Biochemist: The target is an HTH MarR-type domain-containing protein from Mycobacterium: MADRNGYRSPQTPLGQALRIAWWSYVHRVDTDMEAAGFERRRFSMNYVFALYALPGPMTISQMGRQFGVSRQAASKLVAELRDRGYVQTAPSPTDQREKVVELTPKAMEYLAARQRAAAALDRAIQQRVGADGVEQLHLILDAVGEAARGAVEFDPANLYREPDLW

The starting design is an 87-residue minibinder: MEELKEMVKKLETKEDYIEFIEALKKEAEEIKKTKTPFWIAYIEEKLAYLDEILNKVKTEKLSKKQYKFYKHSLKFILDNLDAVEKH

Modelled complex:
Amino acid sequence: MADRNGYRSPQTPLGQALRIAWWSYVHRVDTDMEAAGFERRRFSMNYVFALYALPGPMTISQMGRQFGVSRQAASKLVAELRDRGYVQTAPSPTDQREKVVELTPKAMEYLAARQRAAAALDRAIQQRVGADGVEQLHLILDAVGEAARGAVEFDPANLYREPDLW
Amino acid sequence: MEELKEMVKKLETKEDYIEFIEALKKEAEEIKKTKTPFWIAYIEEKLAYLDEILNKVKTEKLSKKQYKFYKHSLKFILDNLDAVEKH
């Protein structure tokens, strides 16, 4: 931005505006997480977000298919998460050559802290734009998504893949 | 929660598993009462999985390997819910 506190052209393309807002939001949350004593977020942490919303464990092969990476790439990311204490693996009860992945209490602590940081930022946003402003923002973002997808349904797994960035 | 932590260590029989899962579900429902929608969604998914395990324990003839796997999973669900309760 040419001016951190307010300069922004109303002619900024919508995609660029969304990218700047998303990056700024995530950057602030990540900064708050580091201030709270958590390690810098790495790409593998996207798997923590994907796994918390599942009823049961997922195999490493299933993670590869779900997240659009090879099984070998998924295995490396799971190993990193395990070494950092965020996940644990166990042999699948139906195929001992397959490992299933489960979140640990450390992952719950991380998610809790991240939810608190996000909530604090949401409150700061609401102080700026008002409760009605936040409500309208949700409606606008929903409409942007619907217009962009057309008939294609949103796949939640895509939240955890890196989009192409310019 | 301490009582559940002792129970999970002692799981051996089909009846032990049924009793533990029912107690864990009750605890999860109590924890849910004080949590935000983010955590309610998490707990609801774990409740669904607990129901799946419970149904299999009640209606299927499970192998020793399957029981060992479920004991492992149940311990992780318990420890994760304990962490959620504290945060």
């Amino acid at each position: 931005m040419a001016d951190r506190n307010g300069y922004r052209s109303p002619q900024t393309p919508l995609g660029q505006a969304l990218r700047i807002a998303w990056w700024s939001y995530v950057h602030r949350v990540d900064t708050d997480m580091e201030a709270a004593g958590f390690e810098r977020r790495r790409f593998s942490m996207n798997y923590v977000f994907a796994l918390y919303a599942l009823p049961g464990p997922m195999t490493i092969s299933q993670m590869g298919r779900q997240f659009g990476v090879s099984r070998q790439a998924a295995s490396k990311l799971v190993a990193e998460l395990r070494d950092r204490g965020y996940v644990q693996t166990a042999p699948s009860p139906t195929d001992q050559r397959e490992k299933v992945v489960e979140l640990t209490p450390k992952a719950m602590e991380y998610l809790a802290a991240r939810q608190r940081a996000a909530a604090a930022l949401d409150r700061a946003i609401q102080q700026r734009v008002g409760a009605d402003g936040v409500e309208q923002l949700h409606l606008i973002l929903d409409a942007v998504g619907e217009a962009a997808r057309g008939a294609v349904e949103f796949d939640p797994a895509n939240l955890y893949r890196e989009p192409d960035l310019w | 929660m301490e009582e559940l932590k002792e129970m999970v260590k002692k799981l051996e029989t089909k009846e032990d598993y049924i009793e533990f899962i029912e107690a864990l579900k009750k605890e999860a429902e109590e924890i849910k009462k004080t949590k935000t929608p983010f955590w309610i969604a998490y707990i609801e998914e774990k409740l669904a999985y607990l129901d799946e395990i419970l149904n299999k324990v009640k209606t299927e003839k499970l192998s020793k390997k399957q029981y060992k796997f479920y004991k492992h999973s149940l311990k992780f669900i318990l420890d994760n819910l304990d962490a959620v309760e504290k945060h």

Where do they meet?

Structural biologist: Every structure and binding outcome here is computed rather than measured. The binder's third helix lies against target Tyr52, the loop from Leu54 to Pro57, and a helix bearing Met108, Leu111 and Gln115. Its fourth helix runs past target Pro93 and the strand residues Gln88, Val100 and Glu102, toward Pro105 and Met108.

Biochemist: If binder Tyr42 to Leu were the only difference from the start, would binding stay the same?

Structural biologist: No, it is predicted to fall sharply. Tyr42, on the third helix, rests against target Tyr52 and Met108, whereas the leucine variant has no reliable bound position. The smaller side chain probably cannot span those two partners. The start remains the running best.

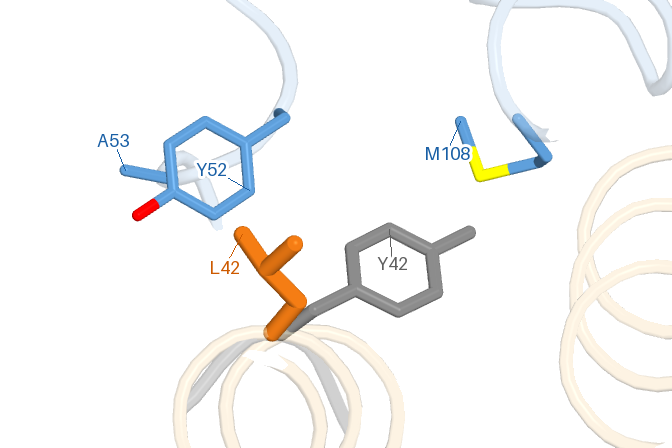
Binder Tyr42 to Leu, overlaid on the earlier pose, with the old side chain gray, the new one orange, and target Tyr52, Ala53 and Met108 blue. Throughout, dashed lines are the polar contacts of just the one model drawn; the text counts only contacts that most of the models share.

Biochemist: Do Phe69 to Leu and Ser73 to Ala together make the binder less effective or more?

Structural biologist: Far less effective, by prediction. On the fourth helix, Phe69 contacts target Pro93 and Val100, and Ser73 hydrogen-bonds to target Glu102. The variant gives up both ring and hydroxyl and cannot be placed with confidence. This trial cannot apportion the loss, and neither change is kept.

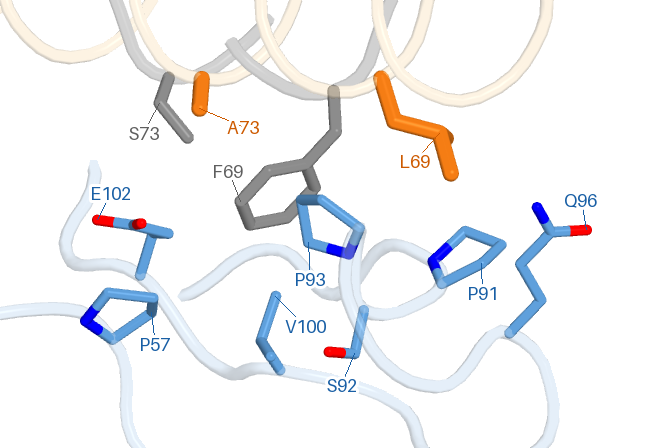
Binder Phe69 to Leu and Ser73 to Ala, near target Pro93, Val100 and Glu102.

Biochemist: Tell me how Phe38 to Ile in the binder affects binding.

Structural biologist: Predicted binding is severely compromised. Phe38, on the third helix, nestles among target Tyr52, Leu111 and Gln115, and with isoleucine no convincing complex emerges. Isoleucine is also hydrophobic, so the ring's flat shape and reach seem to matter.

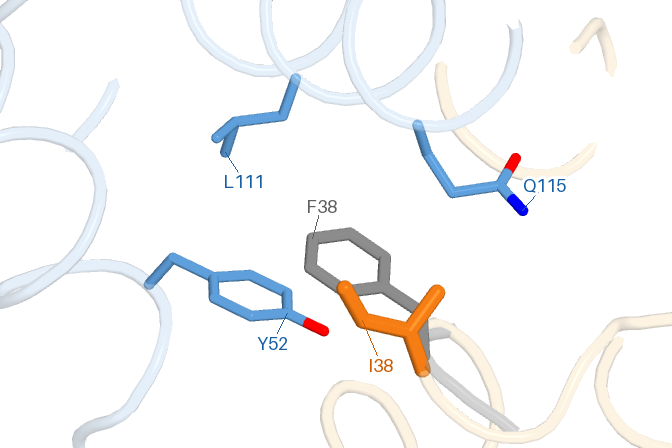
Binder Phe38 to Ile, beside target Tyr52, Leu111 and Gln115.

Biochemist: What is the expected outcome of pairing binder Phe38 to Ile with Gln66 to Asp?

Structural biologist: Probably much weaker binding than the running best. Gln66, on the fourth helix, only grazes target Pro93, and the variant again lacks a dependable pose. Phe38 to Ile causes a large loss alone, so all we learn about the aspartate is that it brings no rescue.

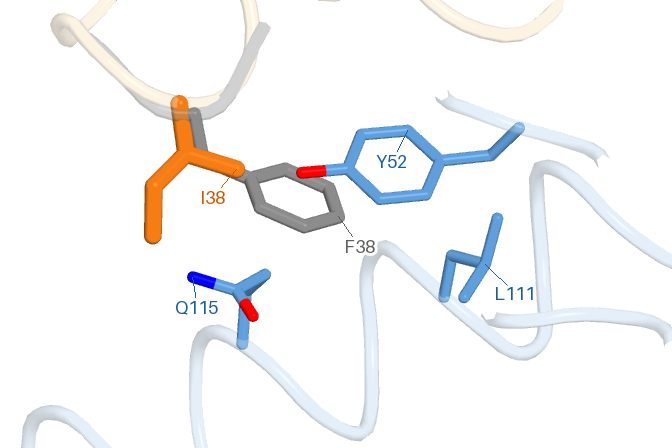
Binder Phe38 to Ile, overlaid on the earlier pose, with target Tyr52, Leu111 and Gln115.

Biochemist: Is binder Phe38 to Thr expected to enhance or reduce affinity?

Structural biologist: It is expected to reduce it greatly. The bound arrangement becomes uncertain, so I cannot describe new contacts. Small and partly polar, threonine is presumably a poor substitute for a ring against target Tyr52, Leu111 and Gln115. Phe38 stays.

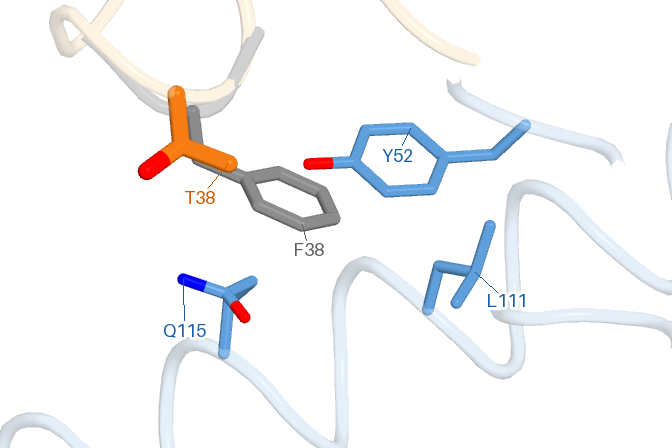
Binder Phe38 to Thr, overlaid on the earlier pose, with target Tyr52, Leu111 and Gln115.

Biochemist: If Phe76 to Leu and Val84 to Glu were the only differences from the running best, would binding hold steady?

Structural biologist: No, modelled binding decreases. Both lie on the fourth helix, Phe76 against target Gln88 and Val84 against target Met108, and the variant has no trustworthy placement. A charge beside methionine may be unfavorable, but the trial isolates neither change. We still work from the start.

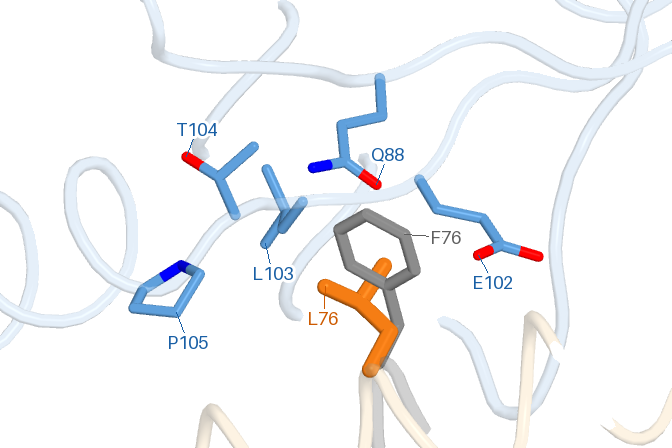
Binder Phe76 to Leu, near target Gln88 and Glu102 through Pro105.

Biochemist: Does Phe76 to Ala render the binder more effective or less?

Structural biologist: Far more effective, the prediction says. Where phenylalanine leans on target Gln88, alanine just brushes Gln88 and Glu102. Elsewhere, binder Glu45 gains contact with target Leu54, while binder Asp79 leaves target Pro105. I infer that removing bulk lets the helices seat better. The Ala76 design becomes the running best.

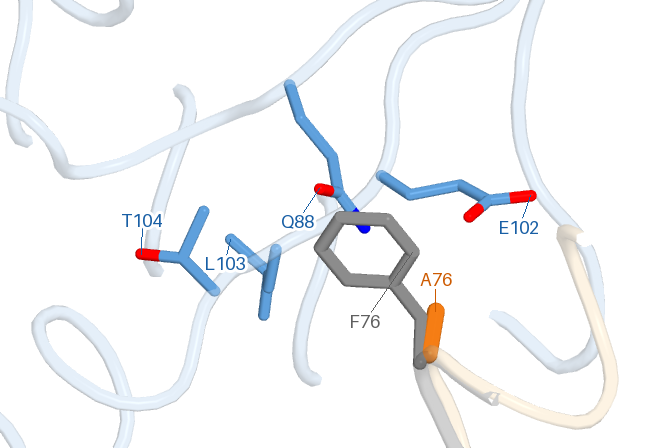
Binder Phe76 to Ala, near target Gln88, Glu102, Leu103 and Thr104.

Biochemist: Tell me whether binder His72 to Phe alters binding.

Structural biologist: Predicted binding stays about the same. His72, on the fourth helix, touches target Ala90, and phenylalanine extends that to Gln88, Thr89 and Glu102. Binder Ala76 and Asp79 also settle against target Glu102 and Pro105, respectively. However, binder Ser73 loses its hydrogen bond to Glu102, which may cancel the gains. His72 is retained.

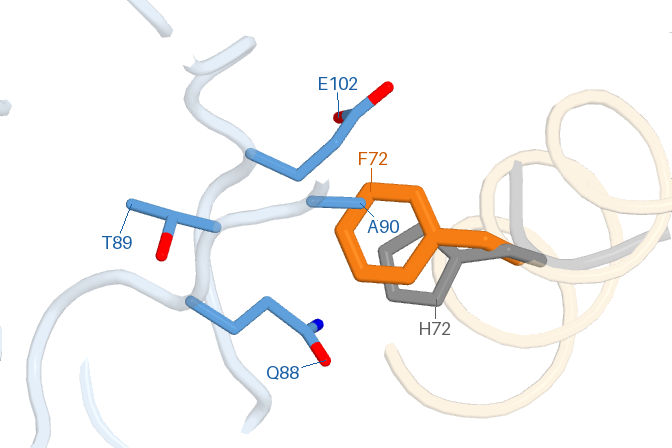
Binder His72 to Phe, beside target Gln88, Thr89, Ala90 and Glu102.

Biochemist: What should we expect from binder Val84 to Phe?

Structural biologist: Probably greatly diminished binding. Valine sits against target Met108, but phenylalanine finds no consistent partner. Binder Glu45 comes away from target Leu54 and Pro55, and binder Asn80 from target Thr104, although binder Phe69 picks up target Pro57. Such scattered effects suggest that the ring does not fit and shifts the binder. Val84 stays.

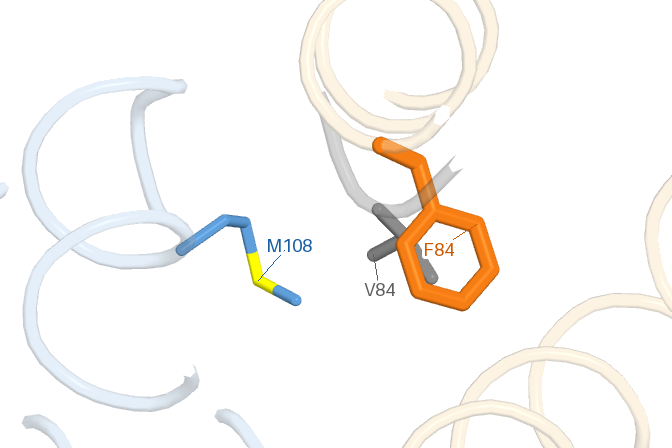
Binder Val84 to Phe, with target Met108.

Biochemist: Is binder Ala76 to Gln expected to be affinity-enhancing or affinity-reducing?

Structural biologist: Expected to be reducing. Alanine hardly meets the target, while glutamine hydrogen-bonds to target Gln88 and the backbone of Leu103, so the contacts alone do not explain the loss. Crowding, or the cost of stripping water from an amide, may outweigh those bonds. Ala76 is kept.

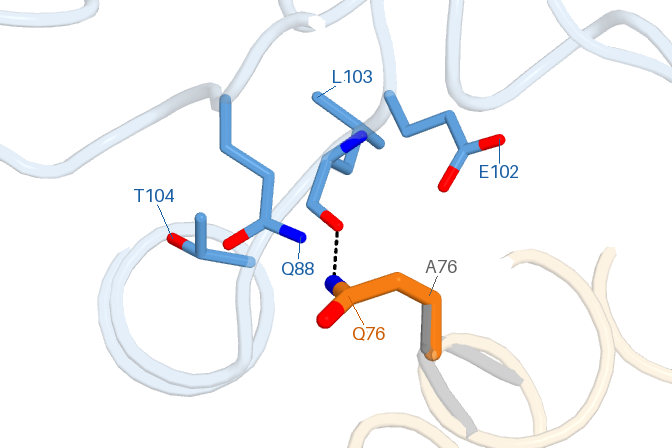
Binder Ala76 to Gln, near target Gln88, Glu102, Leu103 and Thr104.

Biochemist: With Trp39 to His as the sole difference from the running best, would binding be the same?

Structural biologist: No, it is predicted to decrease. Trp39, on the third helix, covers target Met108, Leu111 and Ala112, whereas histidine only skims Tyr52 and Ala112. Binder Lys46 loses its hydrogen bonds to the backbone of target Leu54 and Pro55, and binder Glu45 parts from Leu54. New contacts, including a backbone hydrogen bond from binder His87 to target Arg116, apparently cannot replace these and the large nonpolar surface. Trp39 stays.

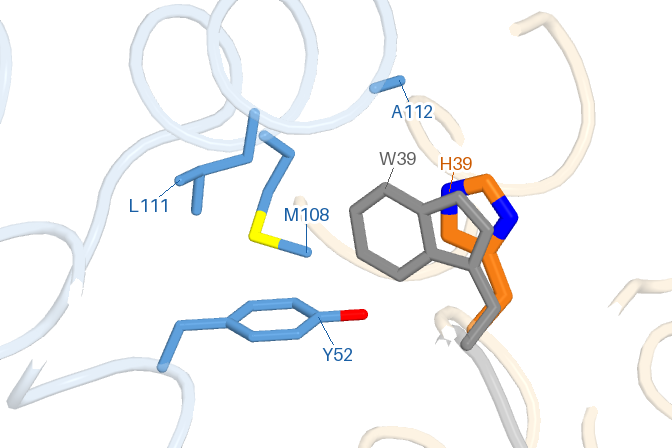
Binder Trp39 to His, with target Tyr52, Met108, Leu111 and Ala112.

Biochemist: Do Ala41 to Lys and Glu45 to Arg together make the binder less effective or more?

Structural biologist: More effective, by prediction. Both are on the third helix. Position 41 scarcely reaches target Tyr52 before or after. Glu45 contacts target Leu54 and Pro55, and arginine keeps those while also lying along Tyr52 and Ala53 and hydrogen-bonding to their backbone. Binder Asp79 regains target Pro105 too. Arginine can donate hydrogen bonds to carbonyls, as glutamate cannot, which offers a plausible explanation, but the credit belongs to the pair. Both join Ala76 in the running best.

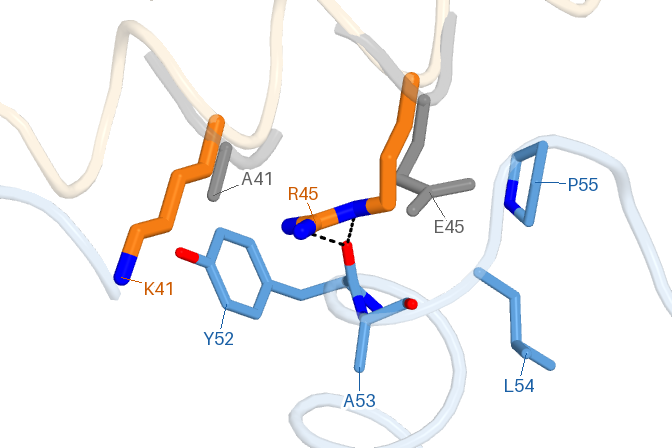
Binder Glu45 to Arg and Ala41 to Lys, with target Tyr52, Ala53, Leu54 and Pro55.

Biochemist: Tell me what binder Phe38 to Leu with Asn80 to Thr does to binding.

Structural biologist: It badly compromises predicted binding. In the running best, Phe38 has its ring contacts plus a backbone hydrogen bond to target Tyr52. Asn80, on the fourth helix, hydrogen-bonds to the backbone of target Leu103 and touches Thr104 and Met108. The variant yields no credible pose. Losing either the ring or the amide could be responsible, and neither change carries forward.

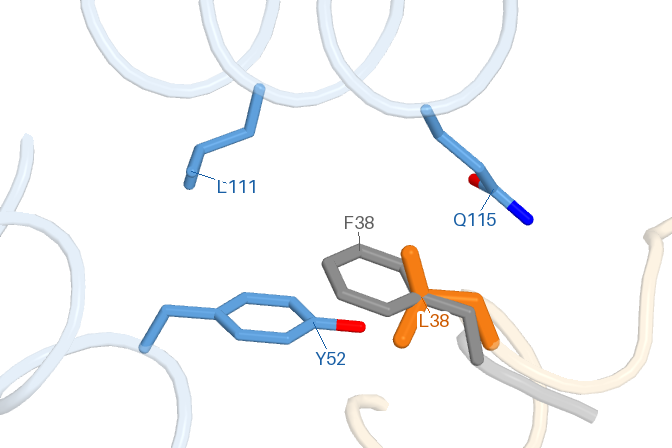
Binder Phe38 to Leu, beside target Tyr52, Leu111 and Gln115.

Biochemist: What is the expected outcome of binder Phe38 to Tyr?

Structural biologist: Probably about unchanged binding. Tyrosine preserves the backbone hydrogen bond and the contacts with target Tyr52 and Gln115, though not Leu111. Set beside the isoleucine and threonine trials, this suggests that the aromatic ring is what counts. The running best keeps Phe38.

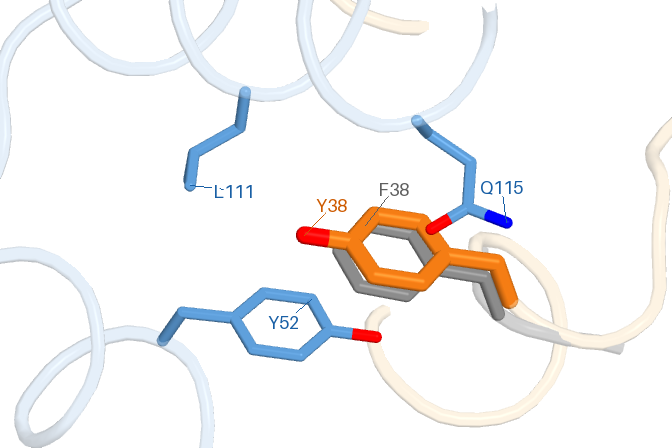
Binder Phe38 to Tyr, beside target Tyr52, Leu111 and Gln115.

Biochemist: Are binder Phe69 to Gly and Asn80 to Met together expected to raise or lower affinity?

Structural biologist: They are expected to lower it steeply. Without a side chain, position 69 gives up its packing against target Pro93 and Val100 and only grazes Pro91 and Pro93. Methionine contacts target Leu103, Thr104, Pro105 and Met108 but lacks asparagine's hydrogen bond. Binder Tyr70 reaches target Pro93, while binder Asp79 and Val84 lose target Pro105 and Met108, respectively. Glycine may also loosen the helix. The two effects cannot be separated, and both changes are dropped.

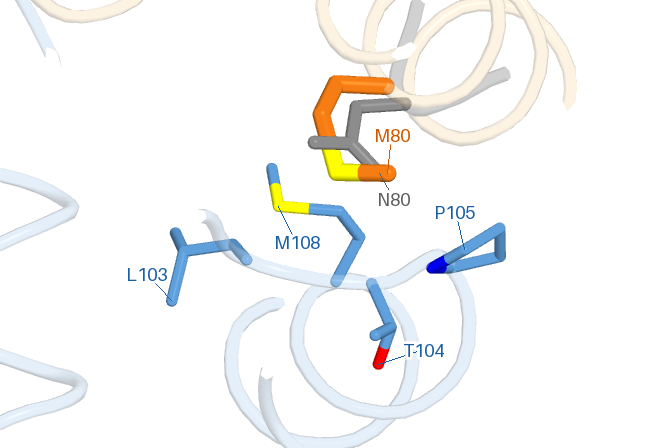
Binder Asn80 to Met, with target Leu103, Thr104, Pro105 and Met108.

Biochemist: Which design ranks highest overall?

Structural biologist: The one combining Phe76 to Ala, Ala41 to Lys and Glu45 to Arg, which is predicted to bind far better than the start, with a confidently modelled interface: MEELKEMVKKLETKEDYIEFIEALKKEAEEIKKTKTPFWIKYIERKLAYLDEILNKVKTEKLSKKQYKFYKHSLKAILDNLDAVEKH

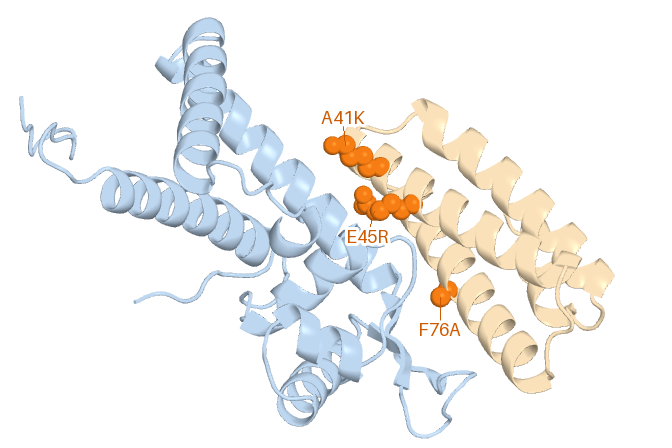
The whole final complex, with the target pale blue, the binder pale orange, and binder Lys41, Arg45 and Ala76 as orange spheres.

Biochemist: So what does this target want from a binder?

Structural biologist: On the binder's third helix, the predictions favor aromatics against the target surface around Tyr52, Met108 and Leu111: Phe or Tyr at 38, Trp at 39 and Tyr at 42. They also favor long hydrogen-bond donors, Arg45 and Lys46, facing the target backbone from Tyr52 to Pro55, though Arg45 is tested only with Lys41, and Lys46 is never varied.

On the fourth helix, they favor a small alanine at 76 and a compact valine at 84. They also support keeping Phe69 against target Pro93 and Val100, and Ser73 and Asn80 bonded to target Glu102 and Leu103, although those three binder residues are changed only in pairs. They argue against replacing the third helix's aromatics with smaller side chains, and against adding bulk at 76 or 84, even when it brings extra hydrogen bonds.